# A minibinder on the strand edge of ribosomal protein bS6

The starting design was a 63-residue minibinder modelled against bS6, a protein of the small ribosomal subunit from Lactobacillus.

Target: MTTKYEVTYIIKPDIDDEAKKAVVDKYDKLIADNGATMVESKDWGKRRFAYEINKYREGTYHIMTFTAEDANAVDEFGRLSRIDNQVLRSMTVKLDK

Starting design: GLRPKDLPRDDPLFADAMSELSRMPPYRDASALRPEGRREGDRTVIRFFDRRTDELVATFTRP

Predicted structure:
Amino acid sequence: MTTKYEVTYIIKPDIDDEAKKAVVDKYDKLIADNGATMVESKDWGKRRFAYEINKYREGTYHIMTFTAEDANAVDEFGRLSRIDNQVLRSMTVKLDK
Amino acid sequence: GLRPKDLPRDDPLFADAMSELSRMPPYRDASALRPEGRREGDRTVIRFFDRRTDELVATFTRP
Repeated sequence: MTTKYEVTYIIKPDIDDEAKKAVVDKYDKLIADNGATMVESKDWGKRRFAYEINKYREGTYHIMTFTAEDANAVDEFGRLSRIDNQVLRSMTVKLDK
Repeated sequence: GLRPKDLPRDDPLFADAMSELSRMPPYRDASALRPEGRREGDRTVIRFFDRRTDELVATFTRP
């Protein structure tokens, strides 16, 4: 059974464009390496938070939409992003229709 | 030793995560969801389950 997921993650606002690209490329590759098919990977730009997160009031939002036959990609994303100091926050949602 | 820590039920992170999730078309009716929050390592993880099926439908992770 194929499931559609949306993963939004927030990157520290104070890293340069090259470092940001490296983070995005890493997670795009991770999704593909764990059995998912990428539908869209897009930058939503810097956005302000309603509340501070580790003294940041903004961050760079990136959104991946992909399909998968199991939870391997979302589980591995969760594991790696939780230890990634460049990722302030993340959200994973099943887009079940 | 370390033990998993459940968030208090009145923790404002639940309302914040629910507000973000309810913006998404499949989840505009947030009353169908059951949240669980836990401290896992140096991150806080909030999971949303479908109340009827117990299926995990969303995960939010933050410091």

The binder's third strand lay along a target strand, with binder V57, T59 and T61 making backbone hydrogen bonds to target K94, T92 and S90. Binder L21, M24, Y27 and A58 gathered around target V93, while binder R43 hydrogen-bonded to the target backbone around R82. All structures and effects described here came from computation, not from experiment.

Each mutant was compared with the baseline, the best design up to that point.

## The two ends of the paired strand

The expectation for E55L was that it greatly weakened binding. Binder E55, in the loop before the third strand, had formed a salt bridge with target K94. Leucine could not pair with that charge, which may explain why the mutant had no reliable placement on the target. The starting design remained the baseline.

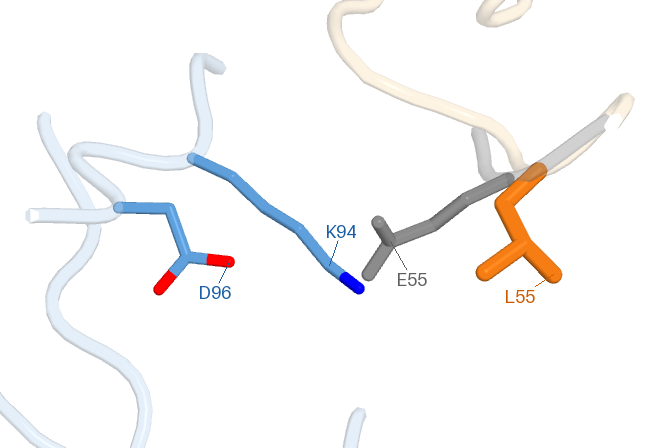
E55L overlaid on the earlier pose near target K94 and D96, with the old side chain gray, the new one orange and target residues blue. Here and below, any dashes link polar atoms that lie close in one sampled model; the discussion ignores those that don't recur across predictions.

Under P63Q, the interface was predicted to become stronger. The binder's terminal proline had rested against target I53, N54 and L88. Glutamine kept the L88 contact and hydrogen-bonded to N54 and the backbone of N85 and V87, while its own backbone bonded to that of L88. Binder R43 lost its bond to L88, but a flexible amide, and a backbone NH that proline lacks, apparently suited this polar site. P63Q entered the baseline.

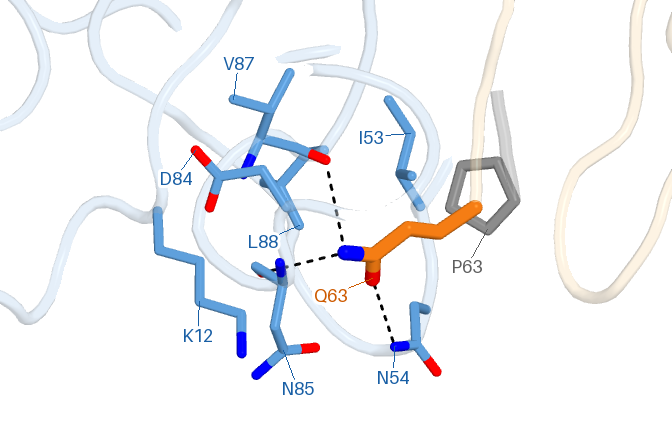
P63Q among target I53, N54, N85, V87 and L88.

## The first helix and nearby loops

M24K was classed as strongly affinity-reducing in the prediction. Binder M24, in the loop after the first helix, had lain against target E6 and V93. With lysine, no dependable pose emerged, perhaps because a charged tip was poorly tolerated beside the valine. The mutation was dropped.

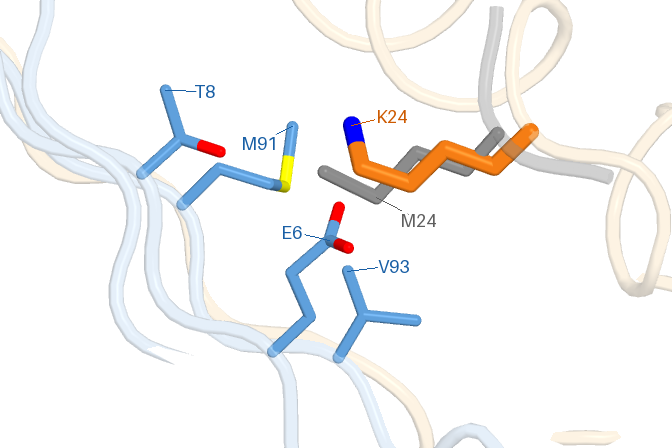
M24K superimposed on the earlier pose, with target E6, T8, M91 and V93.

The forecast was that E20K weakened binding severely. In the baseline, binder E20 on the first helix formed a salt bridge with target R89 and touched M91. Reversing its charge probably replaced attraction with repulsion, and the mutant could not be positioned with confidence. Glutamate stayed.

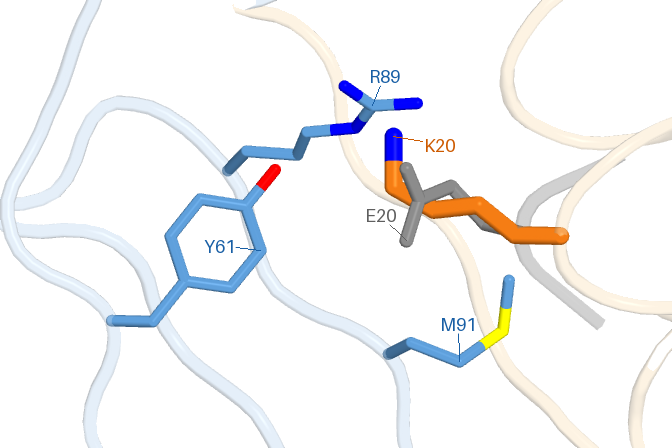
E20K laid onto the earlier pose beside target Y61, R89 and M91.

With D16R, the modelled interface became weaker. Binder D16, a helical turn from E20, also paired with target R89 in the baseline. The mutant sat in a different pose, where arginine formed a salt bridge with target E6 and packed against target W44 and I63, but approached the like charge of K42. These contacts apparently did not compensate for the original arrangement, and the baseline stood.

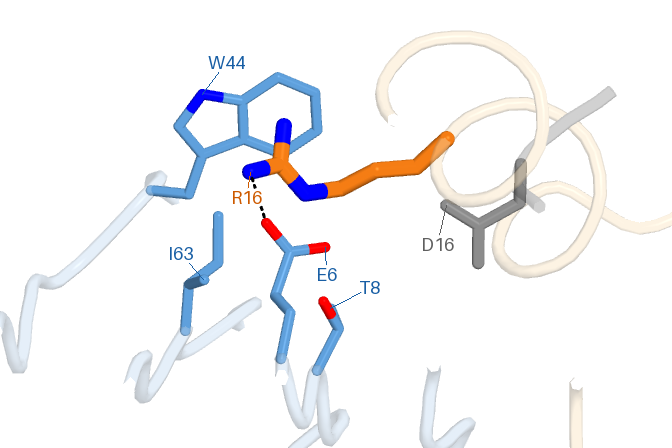
D16R near target E6, T8, W44 and I63, with the old binder laid onto the new pose.

## Charges around the rim

The computed verdict on D50N was affinity-neutral. Binder D50, on the second strand, had a salt bridge to K97, the target's last residue, whereas asparagine made no lasting contact. An ion pair at a chain end, probably mobile and exposed to water, may have been worth little. The mutation was not adopted.

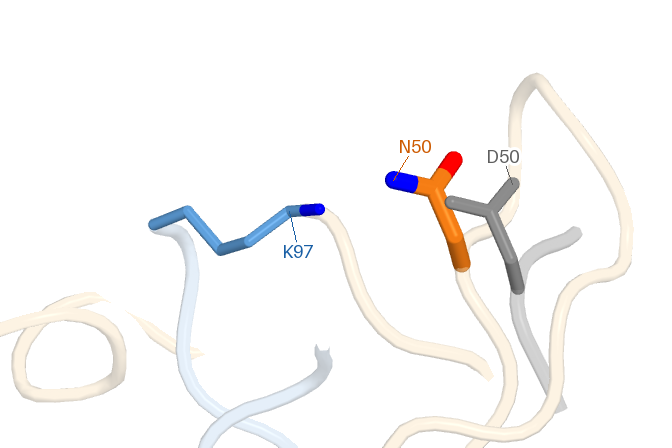
D50N beside target K97.

D16Y was expected to weaken binding. Tyrosine gave up the binder's salt bridge from this position to target R89 and leaned on target M91, again in a changed pose. Since both a positive and an aromatic replacement fared worse, the small acidic side chain seemed to help orient the helix. D16 was retained.

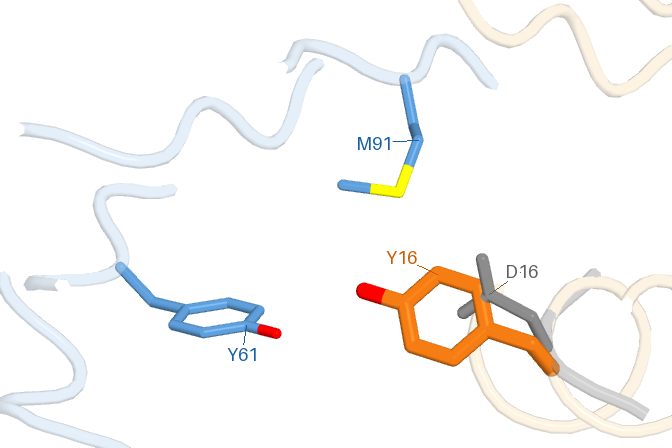
D16Y near target Y61 and M91, with the old binder superimposed on the new pose.

Under R3H, the predicted interface was neither stronger nor weaker. Neither residue held a steady target contact from the binder's N-terminal loop. Elsewhere, binder E20 gained a hydrogen bond and packing with target Y61, and binder L21 reached target M91, without evident benefit. The baseline was unchanged.

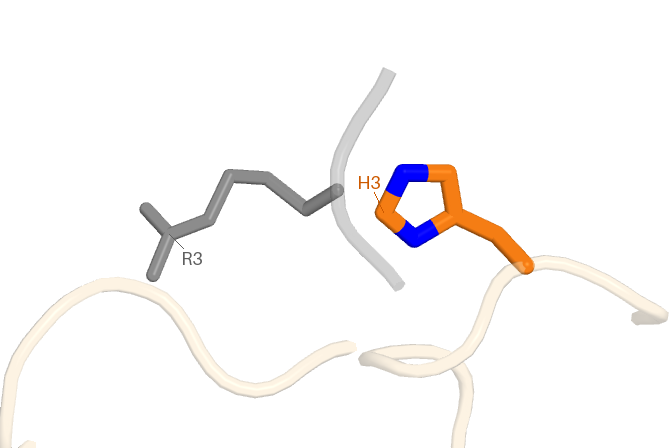
R3H with the old binder laid onto the new pose and no target residue near enough to draw.

## Along the third strand and its tip

The prediction marked A58S as sharply affinity-reducing. Binder A58 had pressed its methyl group against target V93, and the serine mutant found no trustworthy pose. A hydroxyl in this nonpolar cluster would likely shed water without gaining a partner. Alanine was kept.

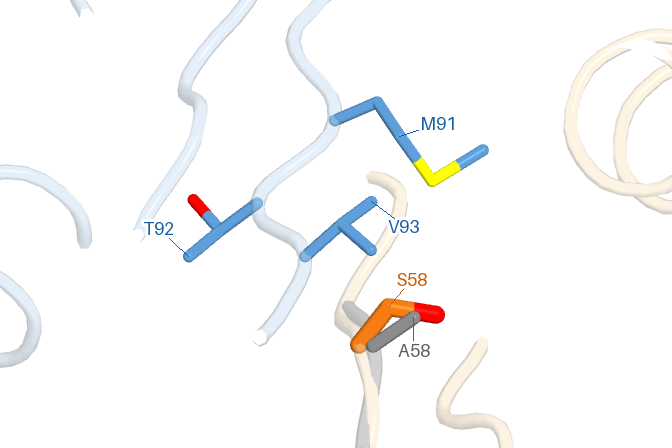
A58S overlaid on the earlier pose, facing target M91, T92 and V93.

The expectation was that Q63N weakened binding drastically. Binder Q63 had linked target N54 with the backbone of N85, V87 and L88, but asparagine left the placement of the binder uncertain. One methylene shorter, it may have fallen short of glutamine's partners while also lacking the nonpolar packing that proline had offered. Q63 stayed.

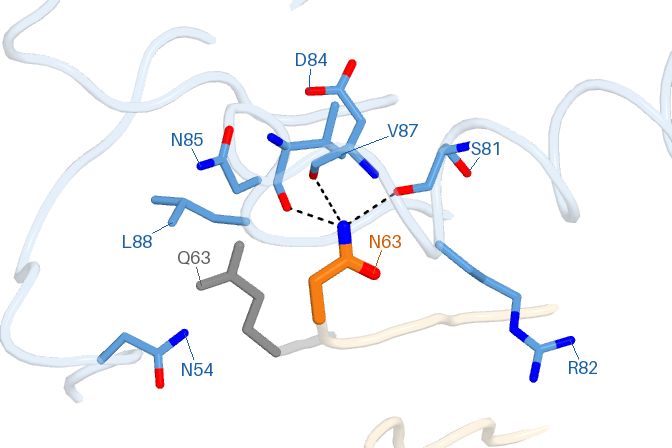
Q63N near target N54, D84, N85, V87 and L88.

With R62E, the interface was predicted to become much stronger. Binder R62, at the end of the third strand, had packed against target I53 and R89. Glutamate kept both contacts and added packing and a hydrogen bond with target Y51, while binder Q63 settled against target N54. No salt bridge to R89 appeared, but removing a positive charge beside that arginine plausibly helped. This mutant, carrying P63Q and R62E, became the baseline.

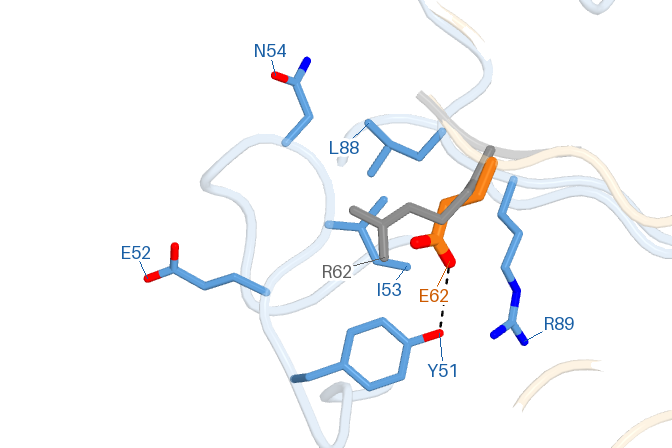
R62E among target Y51, I53, N54, L88 and R89.

T59E was rated affinity-neutral by computation. Glutamate preserved the backbone bond from this binder strand position to target T92 and added a salt bridge with target R82. The new pair may only have repaid the loss of threonine, which favors strands. It was not carried forward.

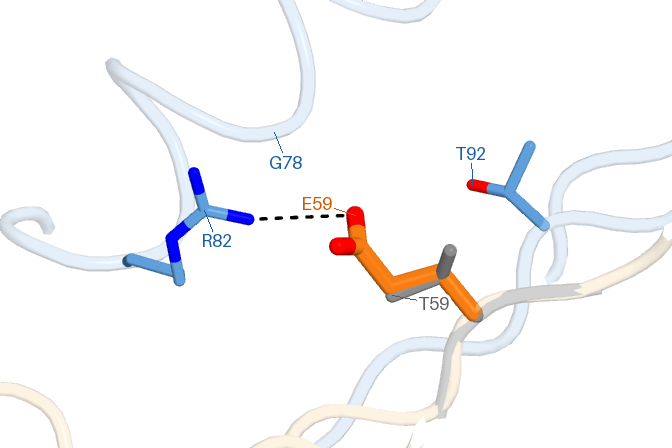
T59E with target G78, R82 and T92.

## The face around target V93 and M91

M24K, tried again on the updated baseline, was forecast to weaken binding greatly. Binder M24 had packed on target V93. This time lysine had a pose, touching V93 and forming a salt bridge with target E6, and binder D16 gained a salt bridge with target R89. However, binder E62 lost its packing on R89, and binder Q63 lost its bonds to the target backbone at N85 and V87. Both lysine mutants thus suggested a preference for an uncharged, nonpolar residue, and methionine remained.

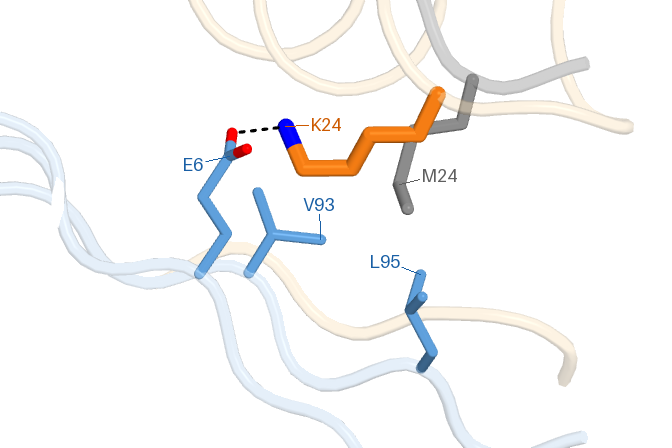
M24K near target E6, V93 and L95, with the old binder laid onto the new pose.

Under V57I, the computed interface became weaker. Isoleucine maintained the binder strand's backbone bond to target K94, although distant binder E62 no longer packed on target R89. The local contacts did not explain the decline. Valine was kept.

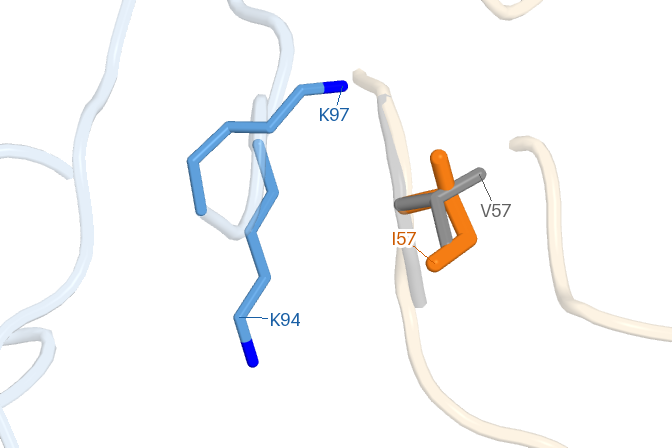
V57I beside target K94 and K97.

The predicted label for F60Y was affinity-reducing. Binder F60, on the third strand, had packed against target R89 and M91. Tyrosine did the same and hydrogen-bonded to R89, but binder E62 again lost its contact with that arginine. The hydroxyl may have disturbed a well-fitted arrangement, and the mutation was set aside.

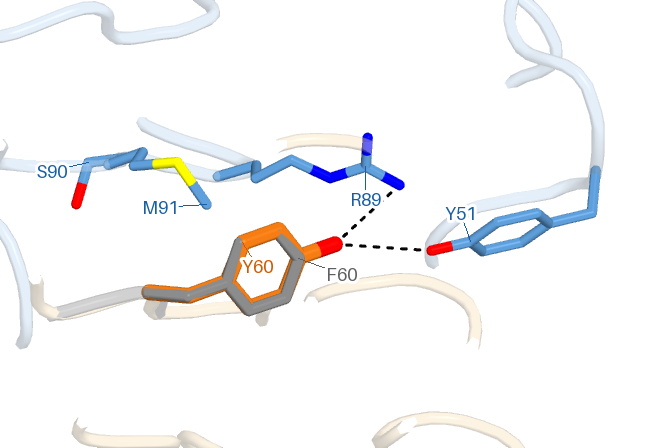
F60Y against target Y51, R89, S90 and M91.

## The binder's N-terminal loop

R3E was expected to leave binding essentially unchanged. Like arginine and histidine before it, glutamate at binder position 3 made no persistent target contact, so its charge probably mattered little. The baseline kept R3.

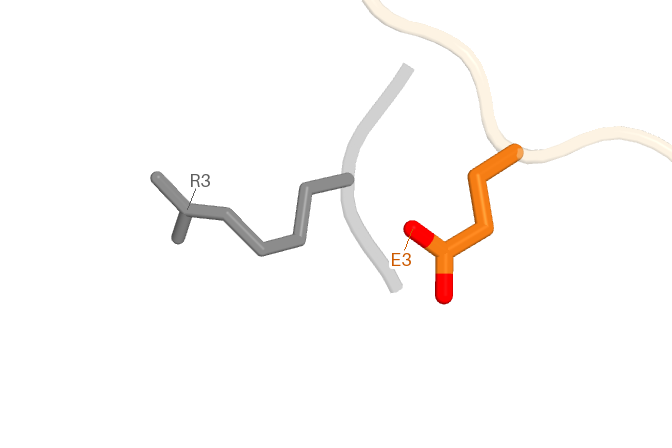
R3E with the old binder superimposed on the new pose and no target residue within drawing range.

## What the target favored

The best design carried R62E and P63Q. It had a confidently modelled interface and was predicted to bind far better than the starting design.

Final design: GLRPKDLPRDDPLFADAMSELSRMPPYRDASALRPEGRREGDRTVIRFFDRRTDELVATFTEQ

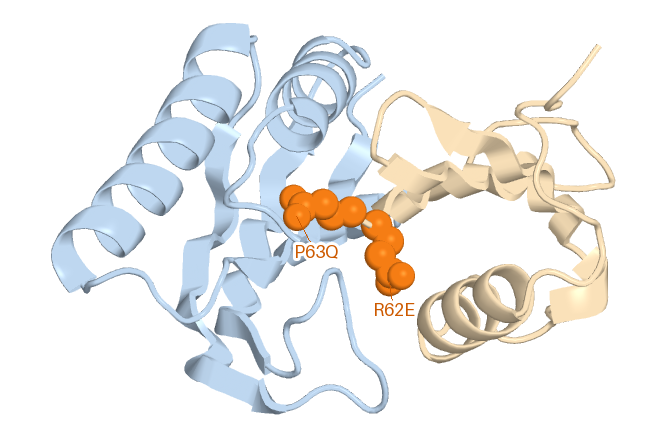
The whole final complex, with the target pale blue, the binder pale orange and the side chains that differ from the start as orange spheres.

The predictions favored a binder strand paired with target S90, T92 and K94 and ending in two polar residues: glutamate at binder position 62 for target Y51, and glutamine at 63, long enough to reach target N54 and the backbone of N85 and V87. Along the strand and beside it, they favored nonpolar binder side chains, with M24 and A58 against target V93 and F60 against target M91 and R89. Acidic residues were preferred at binder position 55, opposite target K94, and at 16 and 20, which had paired with target R89 in the intermediate baseline, though not in the final model.

The changes to avoid were positive binder charges near target R89, charged or hydroxyl groups in the nonpolar contacts, a shorter amide at binder position 63 and isoleucine at 57. Binder positions 3, 50 and 59 tolerated the mutations tried, and an extra salt bridge or hydrogen bond did not by itself ensure better predicted binding.